Scientist: The target is a DUF4129 domain-containing protein from Micrococcales: MPAPLPEAVADELTRLVRRWQALPLDQALSFSAPVRALAQQYAAARHPGIPLPDLGPAVLPDQLTVVLYDALAAGDVTPAAAHADLVGLRRTLSARPNAGSRPVE

The starting nanobody is: ELQLVESGGGLVQAGGSLTVSCAASGFTDDFYFEHWSRQAPGKERELVATIGIFGSTYYADTVKGRFTISRDNAKNTLYLQMNSLKPEDTAMYYCARTRGAFVLYVYWGQGTQVTVSG

Predicted complex (target, then binder):
Amino acid sequence: MPAPLPEAVADELTRLVRRWQALPLDQALSFSAPVRALAQQYAAARHPGIPLPDLGPAVLPDQLTVVLYDALAAGDVTPAAAHADLVGLRRTLSARPNAGSRPVE
Amino acid sequence: ELQLVESGGGLVQAGGSLTVSCAASGFTDDFYFEHWSRQAPGKERELVATIGIFGSTYYADTVKGRFTISRDNAKNTLYLQMNSLKPEDTAMYYCARTRGAFVLYVYWGQGTQVTVSG
């Protein structure tokens, strides 16, 4: 097991992973873009110009976790910023239900 | 010293099954993606399967439904169960571990040969 993540970040990652694992495949696919974009953002600081491989939506939370862990360990992102990123991502996943709903605005 | 050692390859008839194993030593944590890749003579190395840190899996389309990647963390061993084998599965099979962005494999084994006849 790697060194522990800051508690607030680890808690938000746990919530994200649980939410993701409960999604049907078609919903996970439709929500993959914002999760992948964040993971790519964390990876780019240490591996510029190297895209994350596309291993499908099931592996995406694992990819996010590894690149976030490395970014925090390198000091590329602060724990507070990472926590805010994950909260924002979780809210995106909660605010985008299936295509049967329209935004209230 | 970090090592990955594949074993369990052999000659199998088409339609048969085989499990290959990869024993890891010298690694101090489990924060790696673990992979099986294969290389047939005259071809480029091809990613076959991946297992992530949370146990999620990826399979190449050519093996999906027939192959299963798994690991035993207590034994530090990665497995590939191969069912319904075809002559096209004939290759040297390699395990690998990667960290970070995945695009650069960090550690490789020496490979185990799987030959599917018939």

Where do they meet?

Colleague: On target helices and the loop between H47 and V59. The binder's F31 and F33 in CDR1, and I53 and F54 in CDR2, gather around the helix bearing target D62, T65 and V66. Binder S56, Y58, F102 and V103 meet the loop, and R99 in CDR3 forms a salt bridge with target D70. Numbering is sequential along each chain, with no antibody scheme. All structures and binding outcomes here are computed, and none has been checked by experiment.

Scientist: What does S56R do in the first trial?

Colleague: Predicted binding stays about the same. Serine hydrogen-bonds to target D62 and the A58 backbone. Arginine bonds to Q21 instead and still lies against A58 and V59, apparently an even trade. The start remains the incumbent, the best design so far.

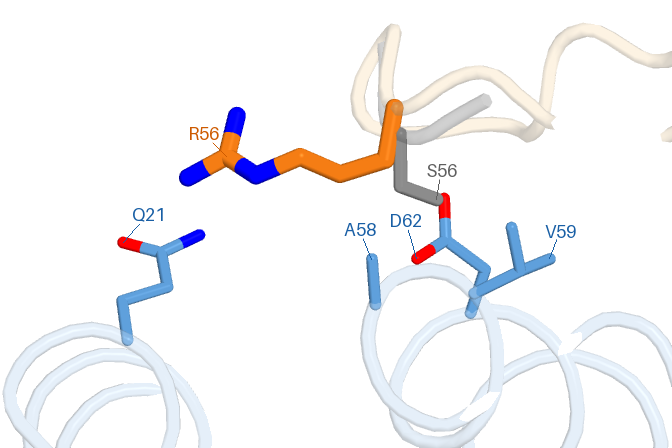
S56R beside target Q21, A58, V59 and D62, with the old side chain gray, the new one orange and target residues blue. These views use one predicted model apiece and draw its polar contacts as dashes; the text follows the consensus of the predictions, so the two can differ.

Scientist: And R99Y?

Colleague: It is predicted to bind far more weakly. Tyrosine lacks the charge to pair with target D70, a likely cause, though the variant cannot be placed reliably on the target.

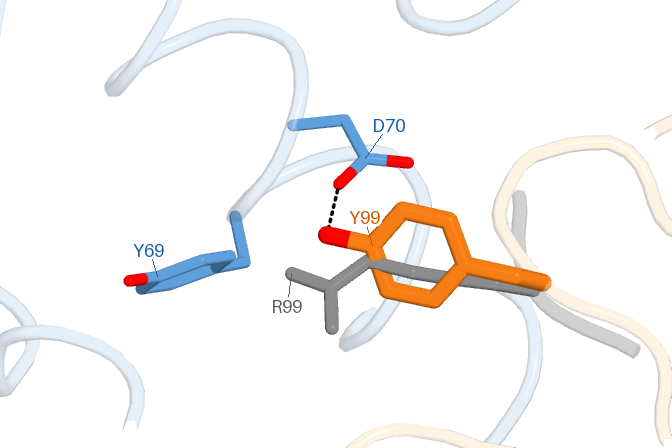
R99Y near target Y69 and D70.

Scientist: What about D29I, F33K, I53L and F54L together?

Colleague: Much weaker binding is predicted, with no dependable pose. Binder F33, I53 and F54 all pack around target D62, and lysine puts a charge where F33 meets V59 and V66. That may be costly, but no mutation is isolated.

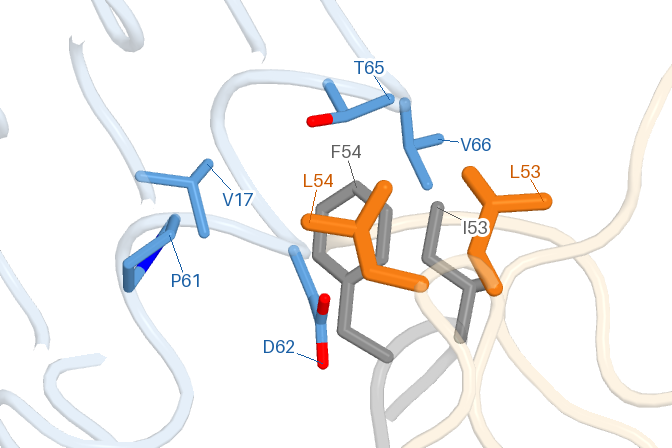
F54L and I53L with target V17, D62, T65 and V66.

Scientist: How do G52Y, F54I, Y58N and F102L fare?

Colleague: This variant, too, is expected to bind far more weakly, and its placement is uncertain. It removes aromatic rings that rest on target residues including V17, T65 and L55, and adds bulk at a glycine close to target D62. Either could contribute.

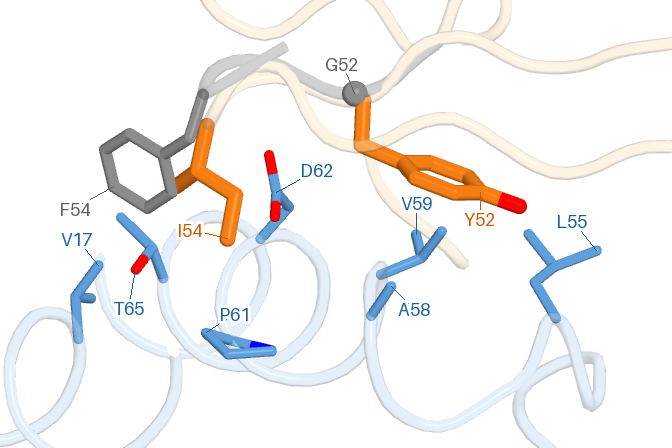
F54I and G52Y laid onto the earlier pose, near target V17, V59, D62 and T65.

Scientist: What happens with D29N and F33I?

Colleague: The pair is predicted to bind more tightly, giving a new incumbent. N29 reaches target M1, where D29 has no steady partner. I33 keeps the phenylalanine's contacts with D62, Q63 and V66 but exchanges V59 for L55. Binder H35 and L47 also close on target L55, and T50 bonds to its backbone, while F31 lets go of target V66 and S56 of A58.

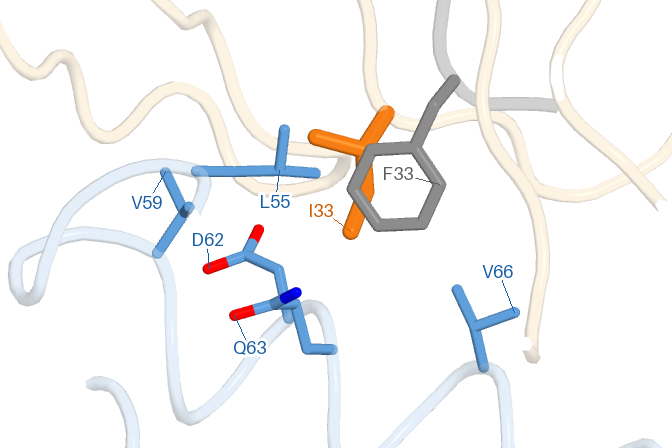
F33I among target L55, V59, D62, Q63 and V66.

Scientist: And reversing one of those, with N29D?

Colleague: Predicted binding tightens again, and this is carried forward. Aspartate rests on target P2 instead of M1, and target V66 passes from binder I33 back to F31. The incumbent now differs from the start only by F33I, so that mutation earns the credit. Perhaps the smaller side chain lets the binder settle around L55.

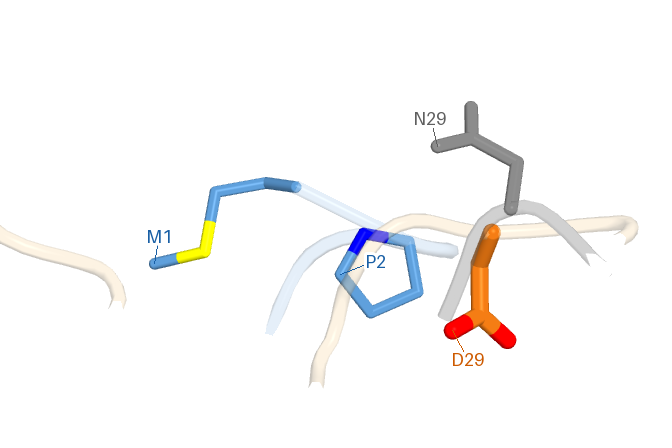
N29D beside target M1 and P2.

Scientist: What does T50S do?

Colleague: It leaves predicted binding essentially unchanged, so threonine stays. Serine keeps the hydrogen bond to the target L55 backbone but gives up packing on L55 and V59, suggesting that the methyl group is dispensable.

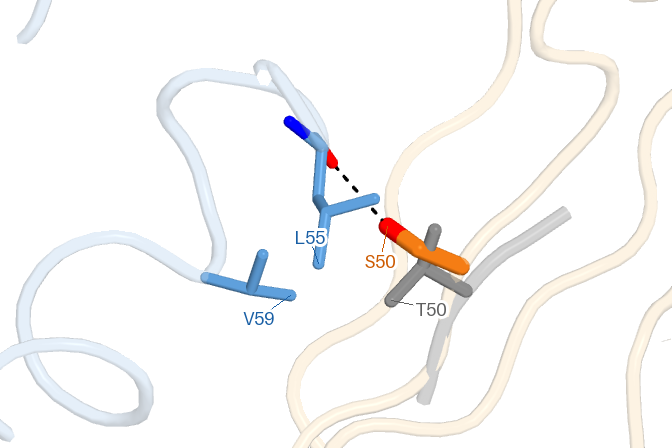
T50S beside target L55 and V59.

Scientist: And H35R?

Colleague: That design is predicted to bind more weakly. Both side chains touch target L55, while binder F31 trades target V66 for L5. The contacts offer no clear cause, although a long, charged side chain may be a poor neighbor for leucine.

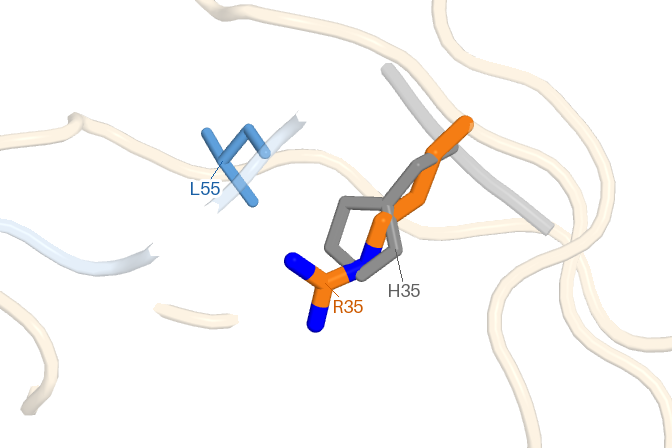
H35R beside target L55.

Scientist: How about Y58N alone?

Colleague: Weaker binding is expected. In the incumbent, the tyrosine lies against target G56 and P57. Asparagine touches G56 and A58 and bonds to the L55 and A58 backbones, but loses P57. Aromatic rings stack well on proline, and the new bonds apparently do not compensate.

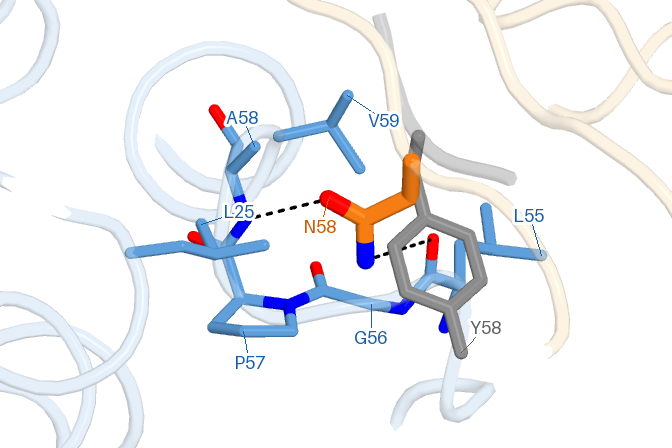
Y58N along target L55, G56, P57 and A58.

Scientist: What comes of T50F?

Colleague: It is predicted to bind far more weakly, and no trustworthy pose emerges. Phenylalanine cannot make the bond to the target L55 backbone that threonine and serine share, and it probably crowds the loop.

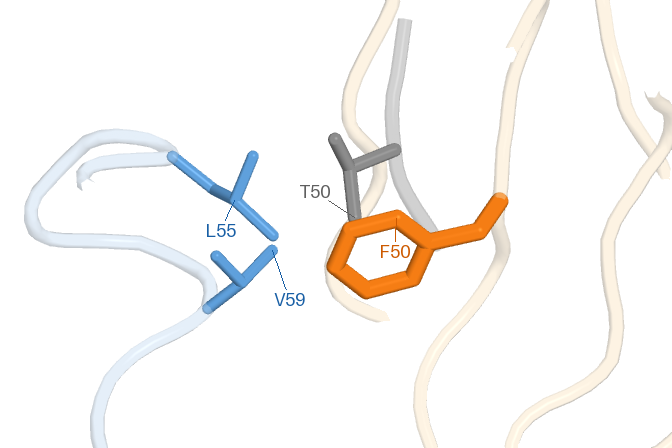
T50F near target L55 and V59.

Scientist: And Y58T?

Colleague: Modelled binding is much weaker. Threonine bonds to the target L55 backbone and touches A58, but leaves both G56 and P57. Binder F54 also loses a backbone bond to target Q21. Uncovering more of the loop may explain why it fares worse than asparagine.

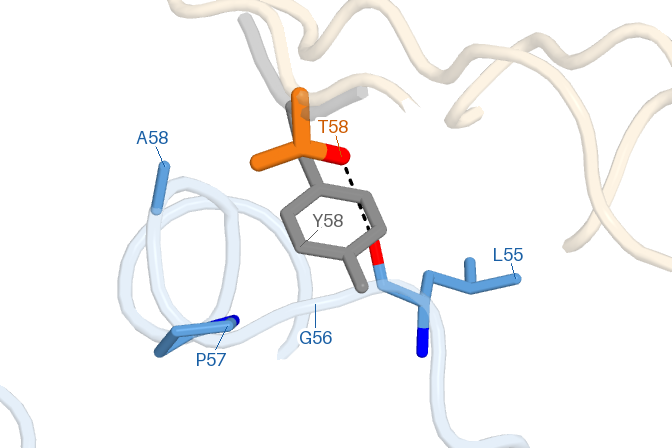
Y58T along target L55, G56, P57 and A58.

Scientist: What about I53F with Y58I?

Colleague: The prediction is far weaker binding, without a reliable placement. The ring over target G56 and P57 goes, while a larger side chain must fit where I53 meets D62, T65 and V66. The trial cannot separate these effects.

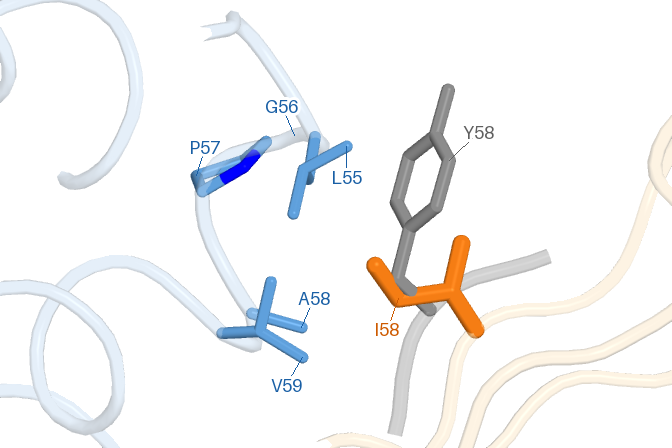
Y58I near target G56, P57 and A58.

Scientist: In CDR3, what do A101S, F102G, V103P and V106Q do?

Colleague: Together they are predicted to make the nanobody bind more tightly, and all four enter the incumbent. S101 keeps alanine's contact with target I50, adds a hydrogen bond to its backbone and reaches L52. G102 gives up target P53, P103 leaves I50, and Q106 only grazes P53. Binder R99 gains packing on V66. The serine's bond is a plausible contributor, but the credit belongs to the group.

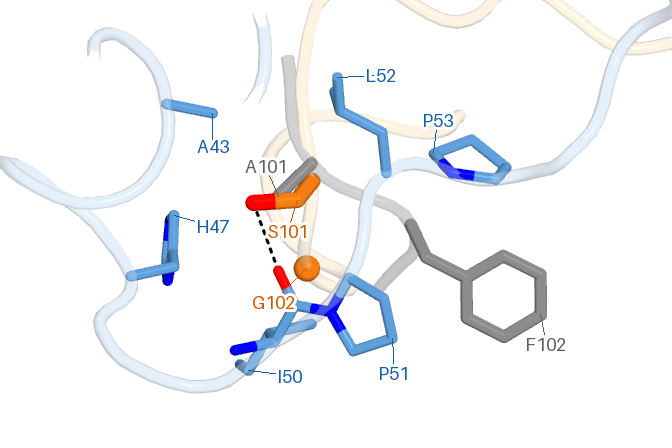
A101S and F102G near target H47, I50, L52 and P53.

Scientist: And Y58A with Y105R?

Colleague: This pair is expected to bind more weakly. Position 105 trades packing on target H47 for a salt bridge with D70, while alanine loses G56 and P57 and binder R99 slips off V66. Losing the ring at 58 would fit the earlier trials, though Y105R may share the blame.

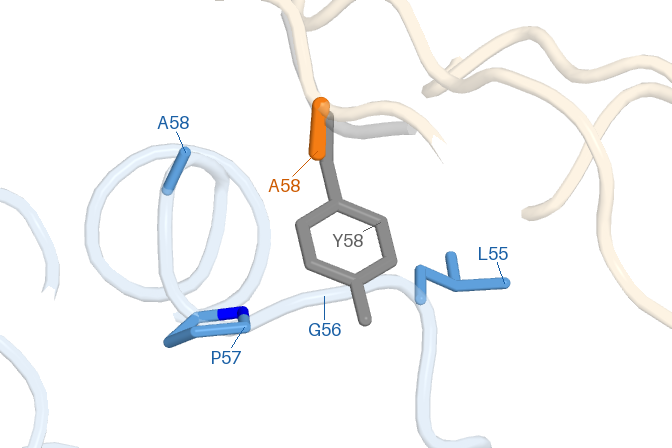
Y58A along target L55, G56, P57 and A58.

Scientist: How do I33Y, T50I, R99M and S101Y turn out?

Colleague: Predicted binding weakens sharply, and the pose is unresolved. The mutations remove the groups that bond to the target's L55 and I50 backbones and pair with D70, and they enlarge position 33. Any of these could matter.

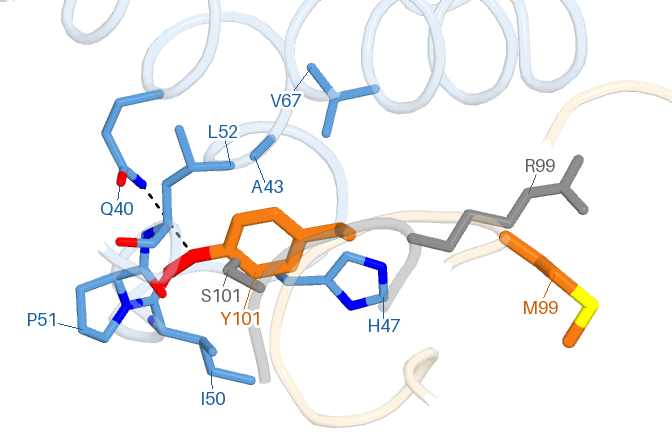
S101Y and R99M near target H47, I50, L52 and V67.

Scientist: What about D29S, F31L, Y58R and R99Q?

Colleague: That variant is predicted to bind far more weakly. S29 loses a glancing contact with target P2, and L31 keeps Y69 but drops P2 and V66. R58 moves from G56 and P57 to A58, and Q99 has no salt bridge to D70. Binder T50 also releases L55. New contacts from binder Y105 to A43 and I50 seem too little to offset such widespread losses.

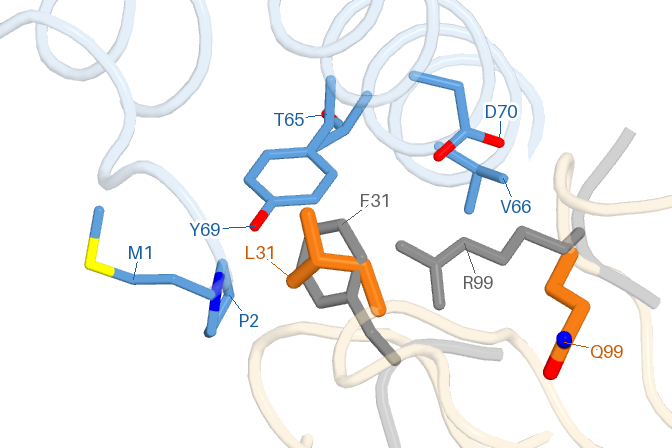
F31L and R99Q with target P2, V66, Y69 and D70.

Scientist: And G52R, G55A, S56G and G102R?

Colleague: Much weaker binding is computed, and the binder shifts. R52 presses on target D62, which glycine only brushes, and A55 grazes Q21 as G56 loses the serine's bond to it. R102 makes a backbone bond to target H47, but binder I33 and T50 come away from L55. Bulk replacing glycine may force the move.

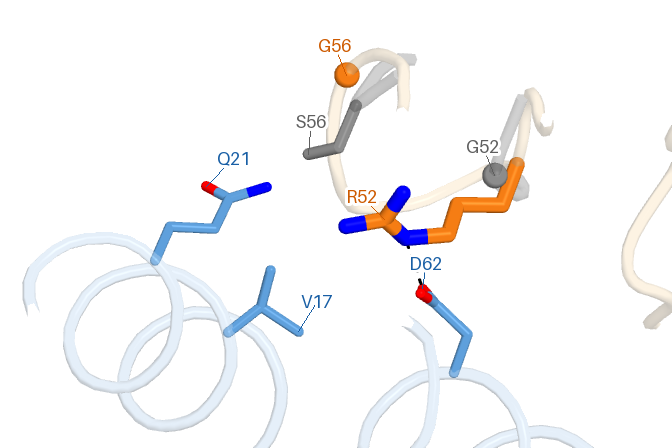
G52R and S56G near target V17, Q21 and D62, with the old binder laid onto the new pose.

Scientist: What do I53K, F54L, G55Y and Y105Q give?

Colleague: A design predicted to bind more weakly. The backbone bonds from 53 and 54 survive, but their packing around target D62, T65 and V66 goes, leaving L54 against T14 and V17. Y55 only skims Q21, and Q105 swaps packing on H47 for bonds to H47 and D70. The lost hydrophobic cover on the helix may outweigh those polar gains.

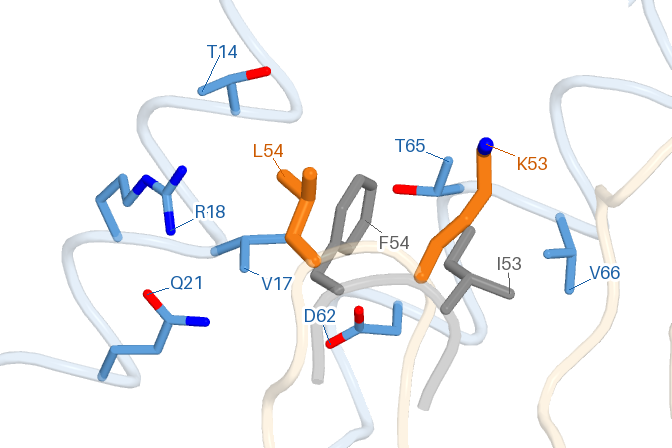
F54L and I53K among target T14, V17, Q21, D62, T65 and V66.

Scientist: And F31L with T98W?

Colleague: Predicted binding is about level, so the incumbent stands. Tryptophan keeps threonine's contacts with target P53 and L55 and adds L52, Q63, V66 and V67. However, L31 loses V66, and binder S101 loses its hold on I50 and L52. Gains and losses may cancel.

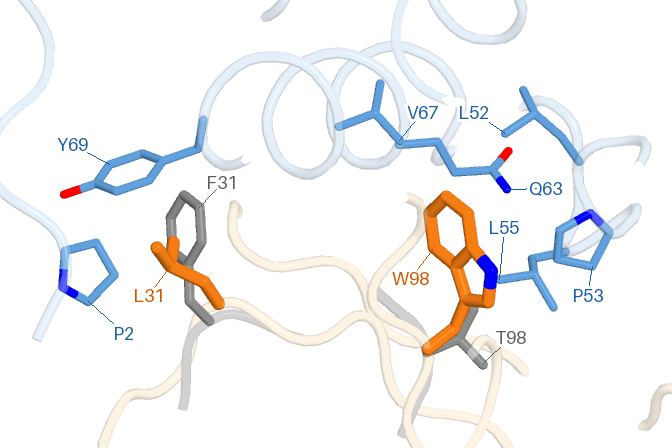
T98W and F31L with target P2, L52, P53, L55, Q63, V67 and Y69.

Scientist: Which design is best overall?

Colleague: The one carrying F33I, A101S, F102G, V103P and V106Q. It is predicted to bind far more tightly than the start, with a confidently modelled interface: ELQLVESGGGLVQAGGSLTVSCAASGFTDDFYIEHWSRQAPGKERELVATIGIFGSTYYADTVKGRFTISRDNAKNTLYLQMNSLKPEDTAMYYCARTRGSGPLYQYWGQGTQVTVSG

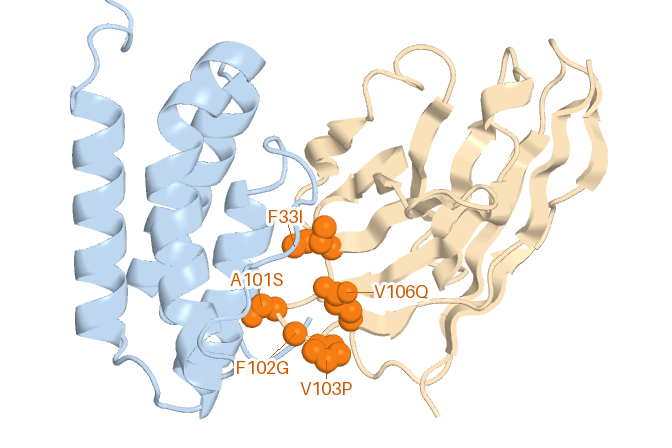
The final complex, with the target pale blue, the binder pale orange and side chains that differ from the start as orange spheres.

Scientist: So what does this target want from a binder?

Colleague: The predictions favor holding both the target's loop and the helix next to it. Around target L55, that means isoleucine rather than phenylalanine at binder position 33, alongside H35 and L47, and a small hydroxyl side chain at 50 to bond to the backbone. Tyrosine at 58 covers target G56 and P57. The favored CDR3 has serine at 101 bonding to the target I50 backbone, though it is only tested with its companion mutations.

On the helix, they favor hydrophobic side chains at binder 31, 53 and 54 around target T65, V66 and Y69, judging from combined mutations, with backbone bonds to D62 and arginine at 99 opposite D70. Position 56 accepts serine or arginine.

They disfavor a bulky ring at 50, arginine at 35, removing the ring at 58 or the charge at 99, and, less certainly, enlarging G52. Added hydrogen bonds or salt bridges are no assurance of tighter predicted binding when that packing is lost.